The target was a tRNA modification protein from Halapricum desulfuricans, possibly a single domain of it.

Target sequence: MTEAASEMDLDTLARVVTYQFGPDGAALFDDPDLEITRSTSGRPRQIIAPDGRLVTYSTTGRFTLGLAGGRRLHESLPHPDYRIVVGDESEPFVRDGKNVFAKFVREVDPNVRPGDEVLVTHHRGDLLAVGRAELPAGDMLDFETGMAVAVRDGAED

Starting minibinder, 65 residues: MSLLEIKEEAAKKIAEYYIKNGLTSDVNIEEVVKKTAEYLAKNGIDVTDKKDAGRLEYAVHVALQ

The predicted pose of the binder on its target:
Amino acid sequence: MTEAASEMDLDTLARVVTYQFGPDGAALFDDPDLEITRSTSGRPRQIIAPDGRLVTYSTTGRFTLGLAGGRRLHESLPHPDYRIVVGDESEPFVRDGKNVFAKFVREVDPNVRPGDEVLVTHHRGDLLAVGRAELPAGDMLDFETGMAVAVRDGAED
Amino acid sequence: MSLLEIKEEAAKKIAEYYIKNGLTSDVNIEEVVKKTAEYLAKNGIDVTDKKDAGRLEYAVHVALQ
Repeated sequence: MTEAASEMDLDTLARVVTYQFGPDGAALFDDPDLEITRSTSGRPRQIIAPDGRLVTYSTTGRFTLGLAGGRRLHESLPHPDYRIVVGDESEPFVRDGKNVFAKFVREVDPNVRPGDEVLVTHHRGDLLAVGRAELPAGDMLDFETGMAVAVRDGAED
Repeated sequence: MSLLEIKEEAAKKIAEYYIKNGLTSDVNIEEVVKKTAEYLAKNGIDVTDKKDAGRLEYAVHVALQ
């Protein structure tokens, strides 16, 4: 069951997103039509905009990205923040929801750590997917094998 | 079935053969790519250009994860 987000909800969401993604992440919730679902304890759980799910508020106290949320962060966060950059060999697979492998990572935000929510982008700038980093940034660039990002949703195009 | 899907399924079949035959500990990705390309060629699908070669290699990584 969804309901309109309260001012108290929006204050909480703004603090979490700023902690997780920095001040430019607060743009994620600049929408007058946000709806939320709640846990059984009354906590906000899913935050939904007209274009889709923005985030889920996990039990760890951090957001996981929906594709709509990833699109908004892609617009608001400056490069290279939270980005994993791949090329033409990766693009159709990643858009189809396949994972990112370290061999194909061309660039990465050097501050990325395992467990971070990240944006997978094409080297020309297009958003390809959202997901969770599985390696720290240095290992993504150094490893010949291994999963760099567990893709949650691909941006079909 | 798209060309990308065909490449991915071929890579999966070749990878599964290596796993079934006990070759999991040191799977040679280059050899899997080569065998997959040979399989596709037998079925009239050419993957020799640079763009297709890179995507075939990606498909092999997907199959072996």

The site combined a hydrophobic patch, formed by target P92, F93, F101 and F104, with polar and charged residues including D88, E89, D96, K98, N99 and K103. The binder faced it mainly with helix 3 and partly with helix 1. Each candidate carried binder mutations made in the parent, the best design at that point. All structures and binding effects were computed, not measured, and may be mistaken.

## Candidate 1: E8->D

Binder E8, in helix 1, formed a salt bridge with target K98 and lay near the like-charged D96. Shortening it to aspartate gave a predicted loss. D8 only grazed target F93 and K98, suggesting that it lacked the reach to keep the salt bridge.

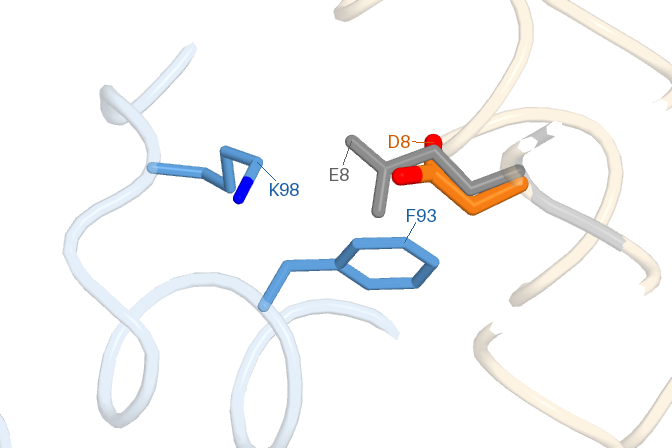
E8->D beside target F93 and K98, with the old side chain gray, the new one orange and target residues blue. Here and below, any dashes link polar atoms that lie close in one sampled model; the text goes by what most predictions agree on, which may be fewer bonds.

## Candidate 2: Y58->W

In helix 3, binder Y58 lay against target E89, S90, F93, F101 and F104 and hydrogen-bonded to the N99 backbone. Tryptophan was predicted to be strongly deleterious. The complex could not be modelled reliably; the larger ring probably could not reproduce the fit and hydrogen bond of tyrosine.

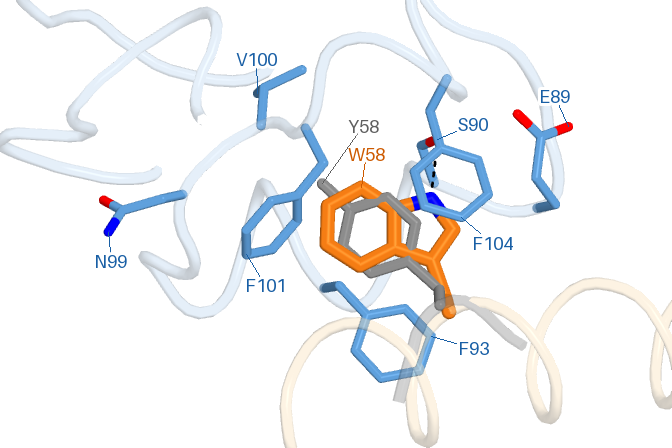
Y58->W among target residues including F93, N99, F101 and F104.

## Candidate 3: V62->A

Binder V62, a turn further along, contacted target K98 and F101. Trimming it to alanine brought a large predicted loss. No dependable binding mode emerged, perhaps because a methyl group was too small to cover this surface.

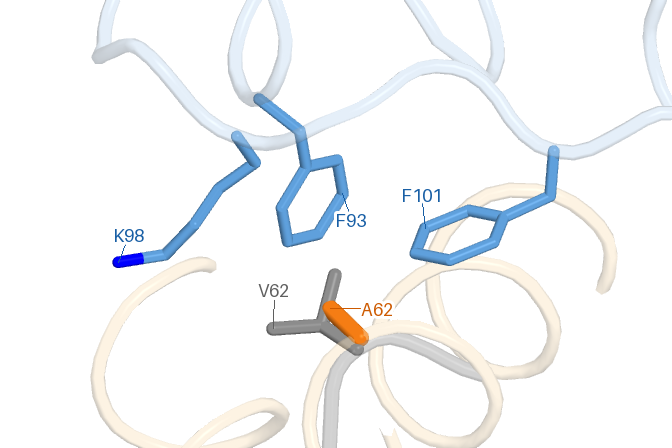
V62->A with target F93, K98 and F101.

## Candidate 4: A59->V

Binder A59 rested on target F93. Enlarging it to valine was predicted to be highly deleterious, and the binder's placement became uncertain. A branched side chain may have crowded the ring and held helix 3 away.

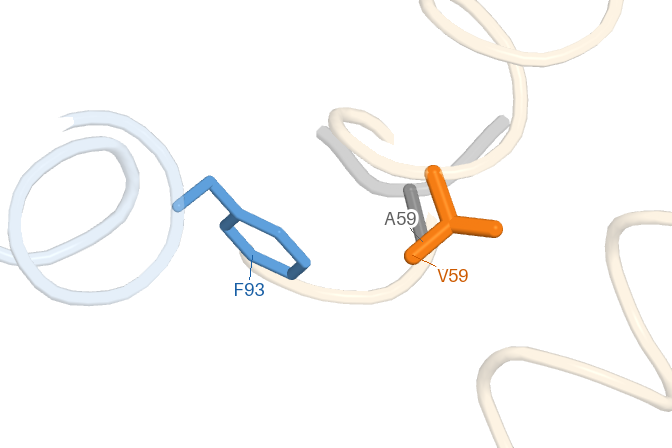
A59->V next to target F93.

## Candidate 5: E57->Y

Tyrosine replaced binder E57, which formed a salt bridge from helix 3 to target K103 and touched F104. A large predicted loss followed. Without a trustworthy structure the cause was unclear, although the missing charge and added bulk could both have contributed.

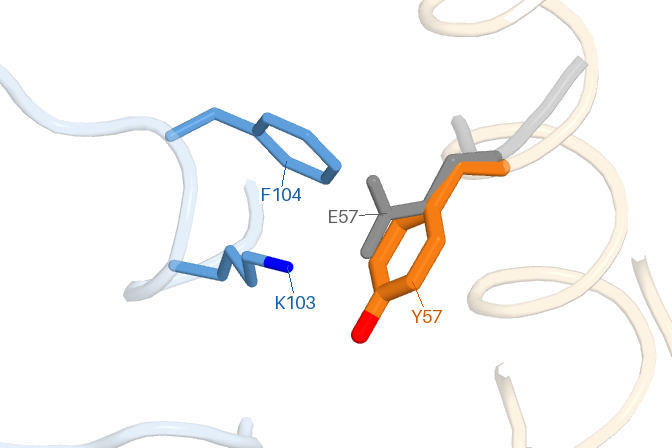
E57->Y overlaid on the parent's pose, with target K103 and F104.

## Candidate 6: E8->K/E57->K/Y58->F

These mutations reversed the binder charges paired with target K98 and K103 and removed the hydroxyl of binder Y58, the likely donor to the target N99 backbone. Together they were predicted to be strongly deleterious. No reliable complex was obtained. Lost polar interactions were a plausible cause, but no single mutation could be blamed.

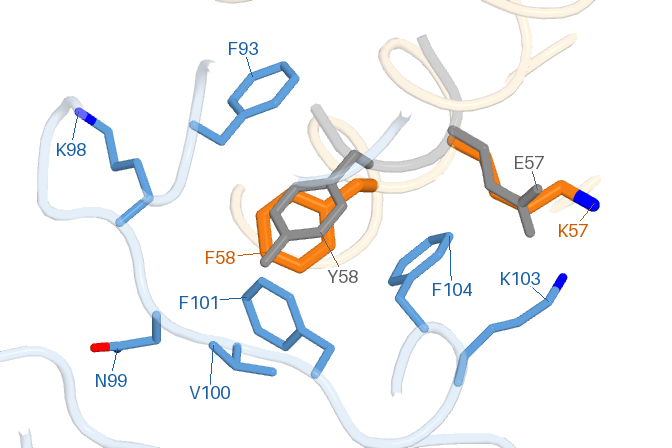
Y58->F and E57->K overlaid on the parent's pose, near target F93, N99, F101, K103 and F104.

## Candidate 7: R55->E/E57->M/H61->P

Along helix 3, binder R55 hydrogen-bonded to the target D88 backbone and touched E89, P92 and F93. Binder E57 paired with target K103, and binder H61 met target F101 and F104. Replacing all three produced a large predicted loss and left the binding mode unresolved. Proline may have disrupted the helix, while the new glutamate could have been repelled by target D88 and E89.

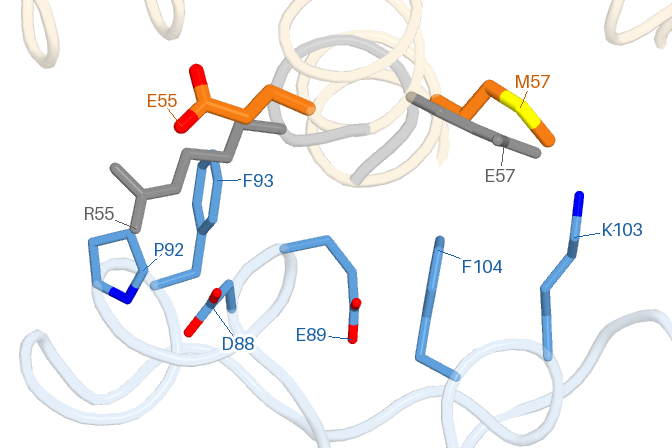
R55->E and E57->M overlaid on the parent's pose, near target D88, E89, F93 and K103.

## Candidate 8: V27->I

Binder V27 occupied a loop and had no persistent contact with the target. Isoleucine gave a predicted gain and was carried forward. I27 made no stable contact either, so the interface did not explain the improvement.

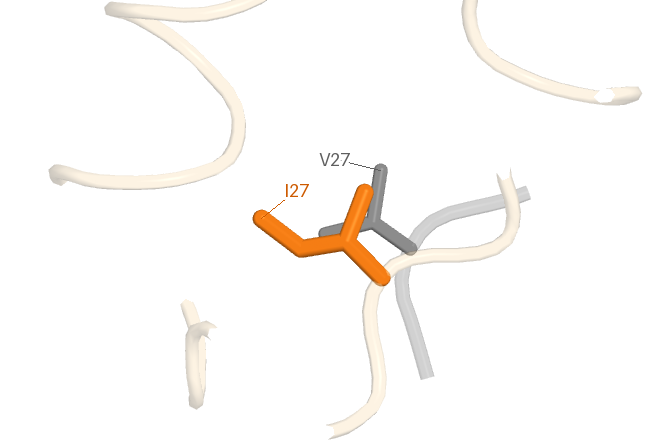
V27->I, with no target residue near enough to be drawn.

## Candidate 9: L4->Y/I29->S/A59->L

In the new parent, binder L4 in helix 1 touched target P92 and F93, binder I29 in helix 2 touched target T145, and binder A59 met target F93. The triple mutation was predicted to be severely deleterious. The binder could not be placed with confidence; crowding around target F93 and the loss of a hydrophobic side chain from helix 2 were both possible causes.

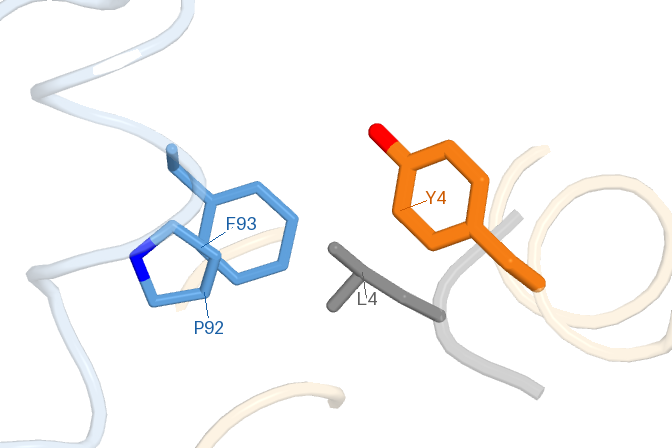
L4->Y beside target P92 and F93.

## Candidate 10: H61->S

The ring of binder H61 spanned target F101 and F104. With serine, the predicted loss was large. S61 still touched target F101 but no longer reached F104, and added packing between binder E57 and target K103 did not compensate. The position appeared to need enough bulk to cover both rings.

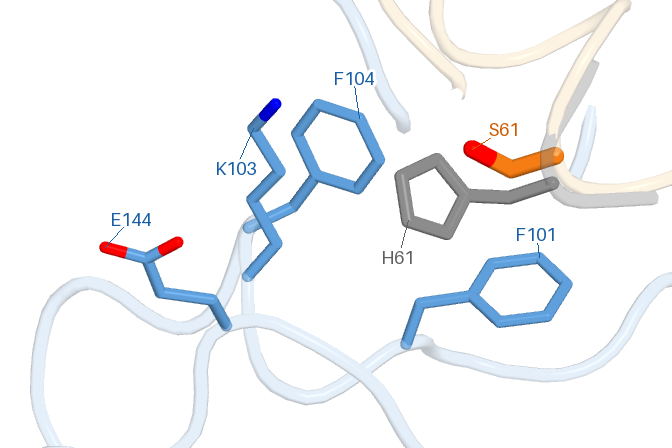
H61->S with target F101, K103, F104 and E144.

## Candidate 11: E57->K

Here the charge of binder E57, the partner of target K103 and neighbour of F104, was reversed alone. The mutation was predicted to be deleterious. K57 kept the contact with target F104 but brought a positive charge close to K103, probably turning attraction into repulsion.

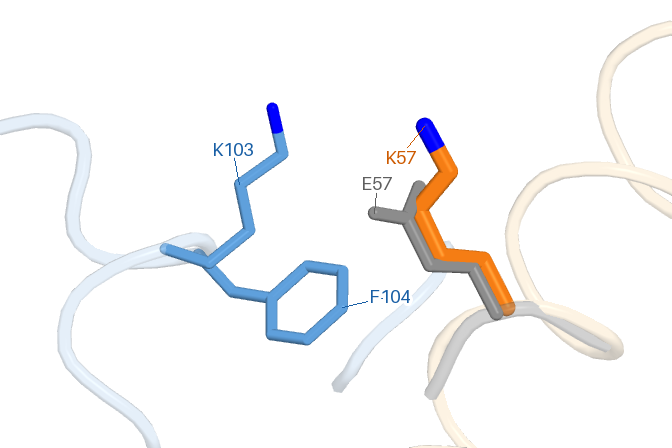
E57->K beside target K103 and F104.

## Candidate 12: K51->T

Binder K51, in helix 3, did not consistently engage the target. Threonine yielded a predicted gain, and this candidate became the parent. T51 settled against target D88, while binder Y58 lost contact with target E89. The compact side chain may have fitted this edge of the site better than a flexible lysine.

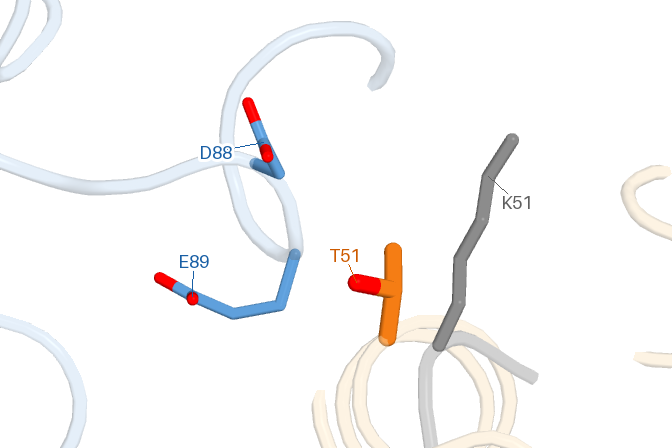
K51->T near target D88 and E89.

## Candidate 13: S2->T/E8->K/L23->K

Binder S2 and L23 were loop residues without lasting target contacts, and binder E8 by now leaned on target F93 with no salt bridge. The combination was predicted to be beneficial, and all three mutations were kept. K8 still touched target F93, while binder T2 and K23 remained disengaged. A positive charge near target D96 may have helped, but its contribution was not isolated.

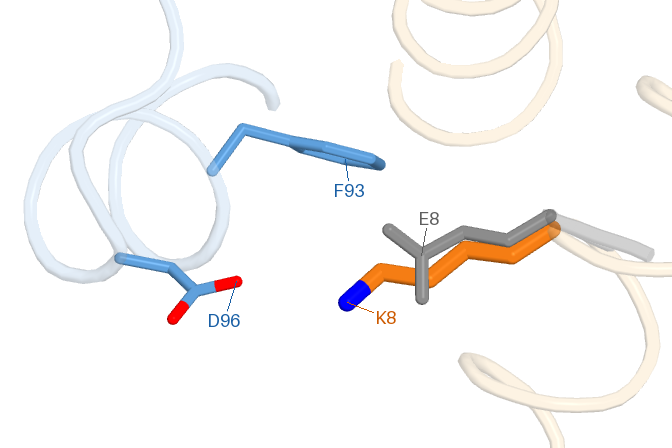
E8->K with target F93 and D96.

## Candidate 14: N28->H

Histidine replaced binder N28, a loop residue with no regular partner on the target. The change was predicted to be neutral and was not retained. H28 found no partner itself; nearby binder D26 gained a hydrogen bond and packing with target T145, apparently to little net effect.

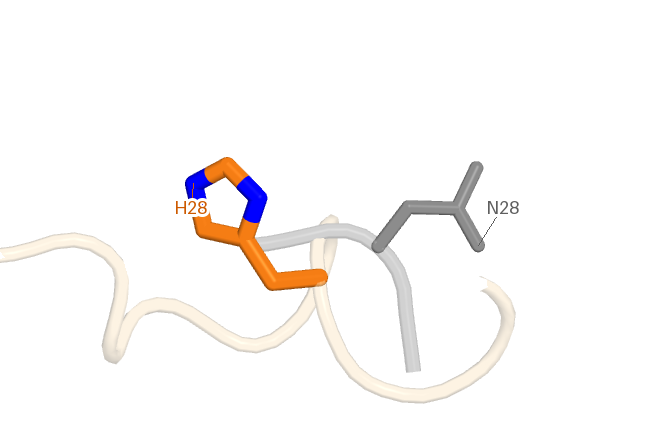
N28->H, with no target residue within drawing range.

## Candidate 15: K7->I

Binder K7, in helix 1, made no sustained target contact. Its mutation to isoleucine brought a predicted gain and passed into the parent. I7 also lacked such contact, leaving the gain unexplained, although an effect on the binder's own packing was conceivable.

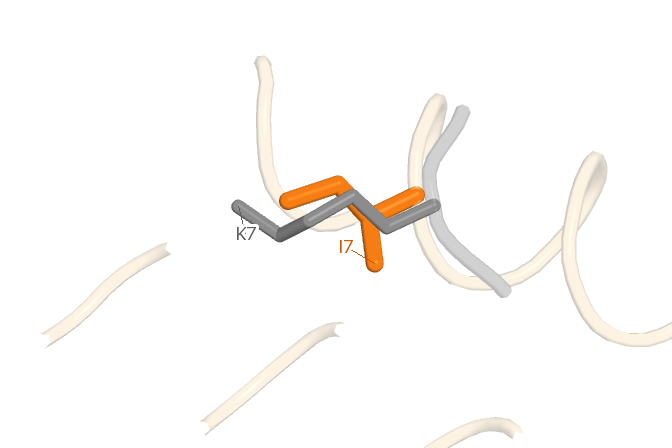
K7->I, with no target residue close enough to appear.

## Candidate 16: L4->E/R55->L/Y58->L

Binder L4, R55 and Y58 all touched target F93, and the latter two hydrogen-bonded to the target backbone at D88 and N99, respectively. Mutating them together caused a large predicted loss, with no credible bound arrangement. Leucine side chains cannot form those bonds, and glutamate probably suited the hydrophobic patch poorly, though these effects could not be separated.

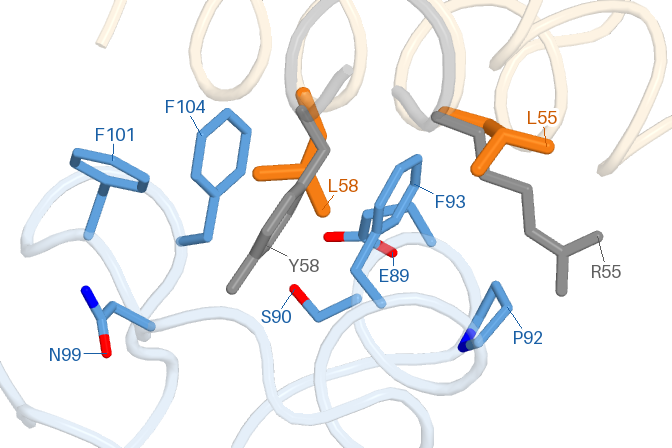
Y58->L and R55->L among target residues including P92, F93, N99, F101 and F104.

## Candidate 17: A59->L/H61->L/V62->D

Binder A59 contacted target F93, binder H61 contacted target F101 and F104, and binder V62 contacted target K98 and F101. This set was predicted to be strongly deleterious. Yet those contacts persisted, and target K98 gained a salt bridge with binder D62 and packing with binder Y58, while binder K8 parted from target F93. Partly burying a carboxylate or crowding position 59 may have outweighed the additions.

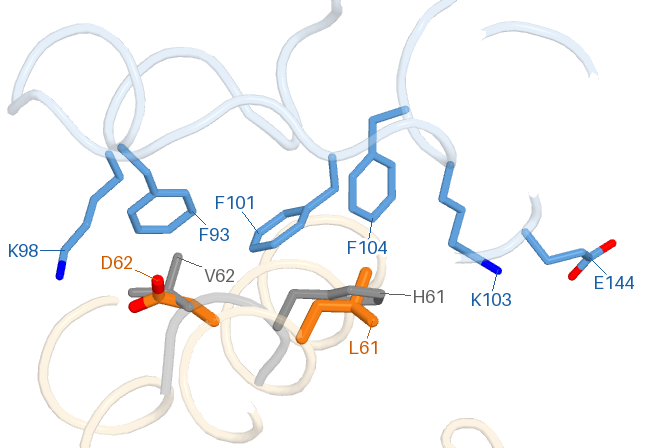
H61->L and V62->D near target F93, K98, F101 and F104.

## Candidate 18: V62->I

Isoleucine added a carbon to binder V62, which lay against target K98 and F101. There was no appreciable predicted change, so the parent stood. I62 kept these contacts and also reached target F93, suggesting that a slightly larger hydrophobic residue fitted without adding benefit.

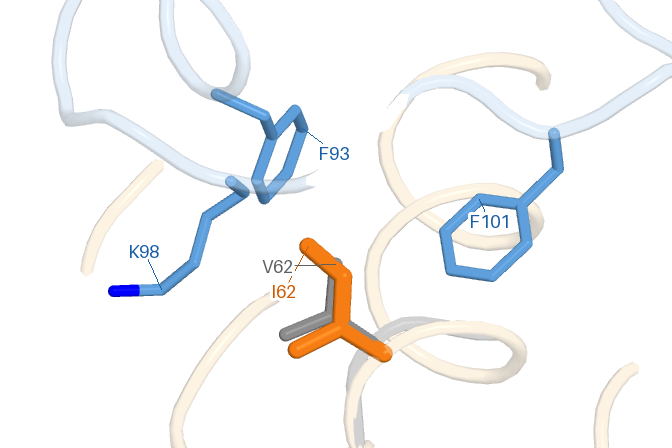
V62->I with target F93, K98 and F101.

## The resulting design and the target's preferences

Candidate 15 was the best overall, carrying S2->T/K7->I/E8->K/L23->K/V27->I/K51->T. It showed a large predicted gain over the starting design, and its interface was modelled with confidence.

Final sequence: MTLLEIIKEAAKKIAEYYIKNGKTSDINIEEVVKKTAEYLAKNGIDVTDKTDAGRLEYAVHVALQ

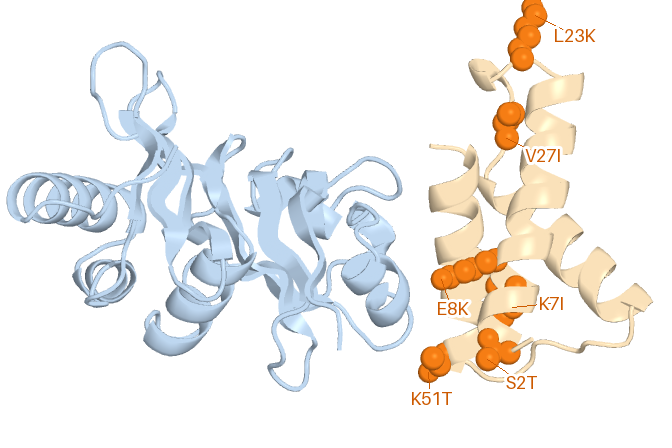
The whole final complex, with the target pale blue, the binder pale orange and side chains that differ from the start as orange spheres.

The predicted gains arose at the edge of the interface or away from it, while the central residues of helix 3 stayed unchanged. There the predictions favored tyrosine at binder position 58, fitting among the target phenylalanines and bonding to the N99 backbone. They also favored a small alanine at 59 against target F93, histidine at 61 across target F101 and F104, valine or isoleucine at 62, and glutamate at 57 opposite target K103. Binder L4 and R55 completed the cover of target P92 and F93, although neither was mutated alone. At the rim, threonine was preferred to lysine at binder position 51, beside target D88.

The predictions disfavored enlarging binder positions 58 or 59, shrinking 61 or 62, and removing the negative charge at 57. Proline within helix 3 and acidic residues facing the hydrophobic patch also appeared unfavorable, though that evidence came only from combined mutations.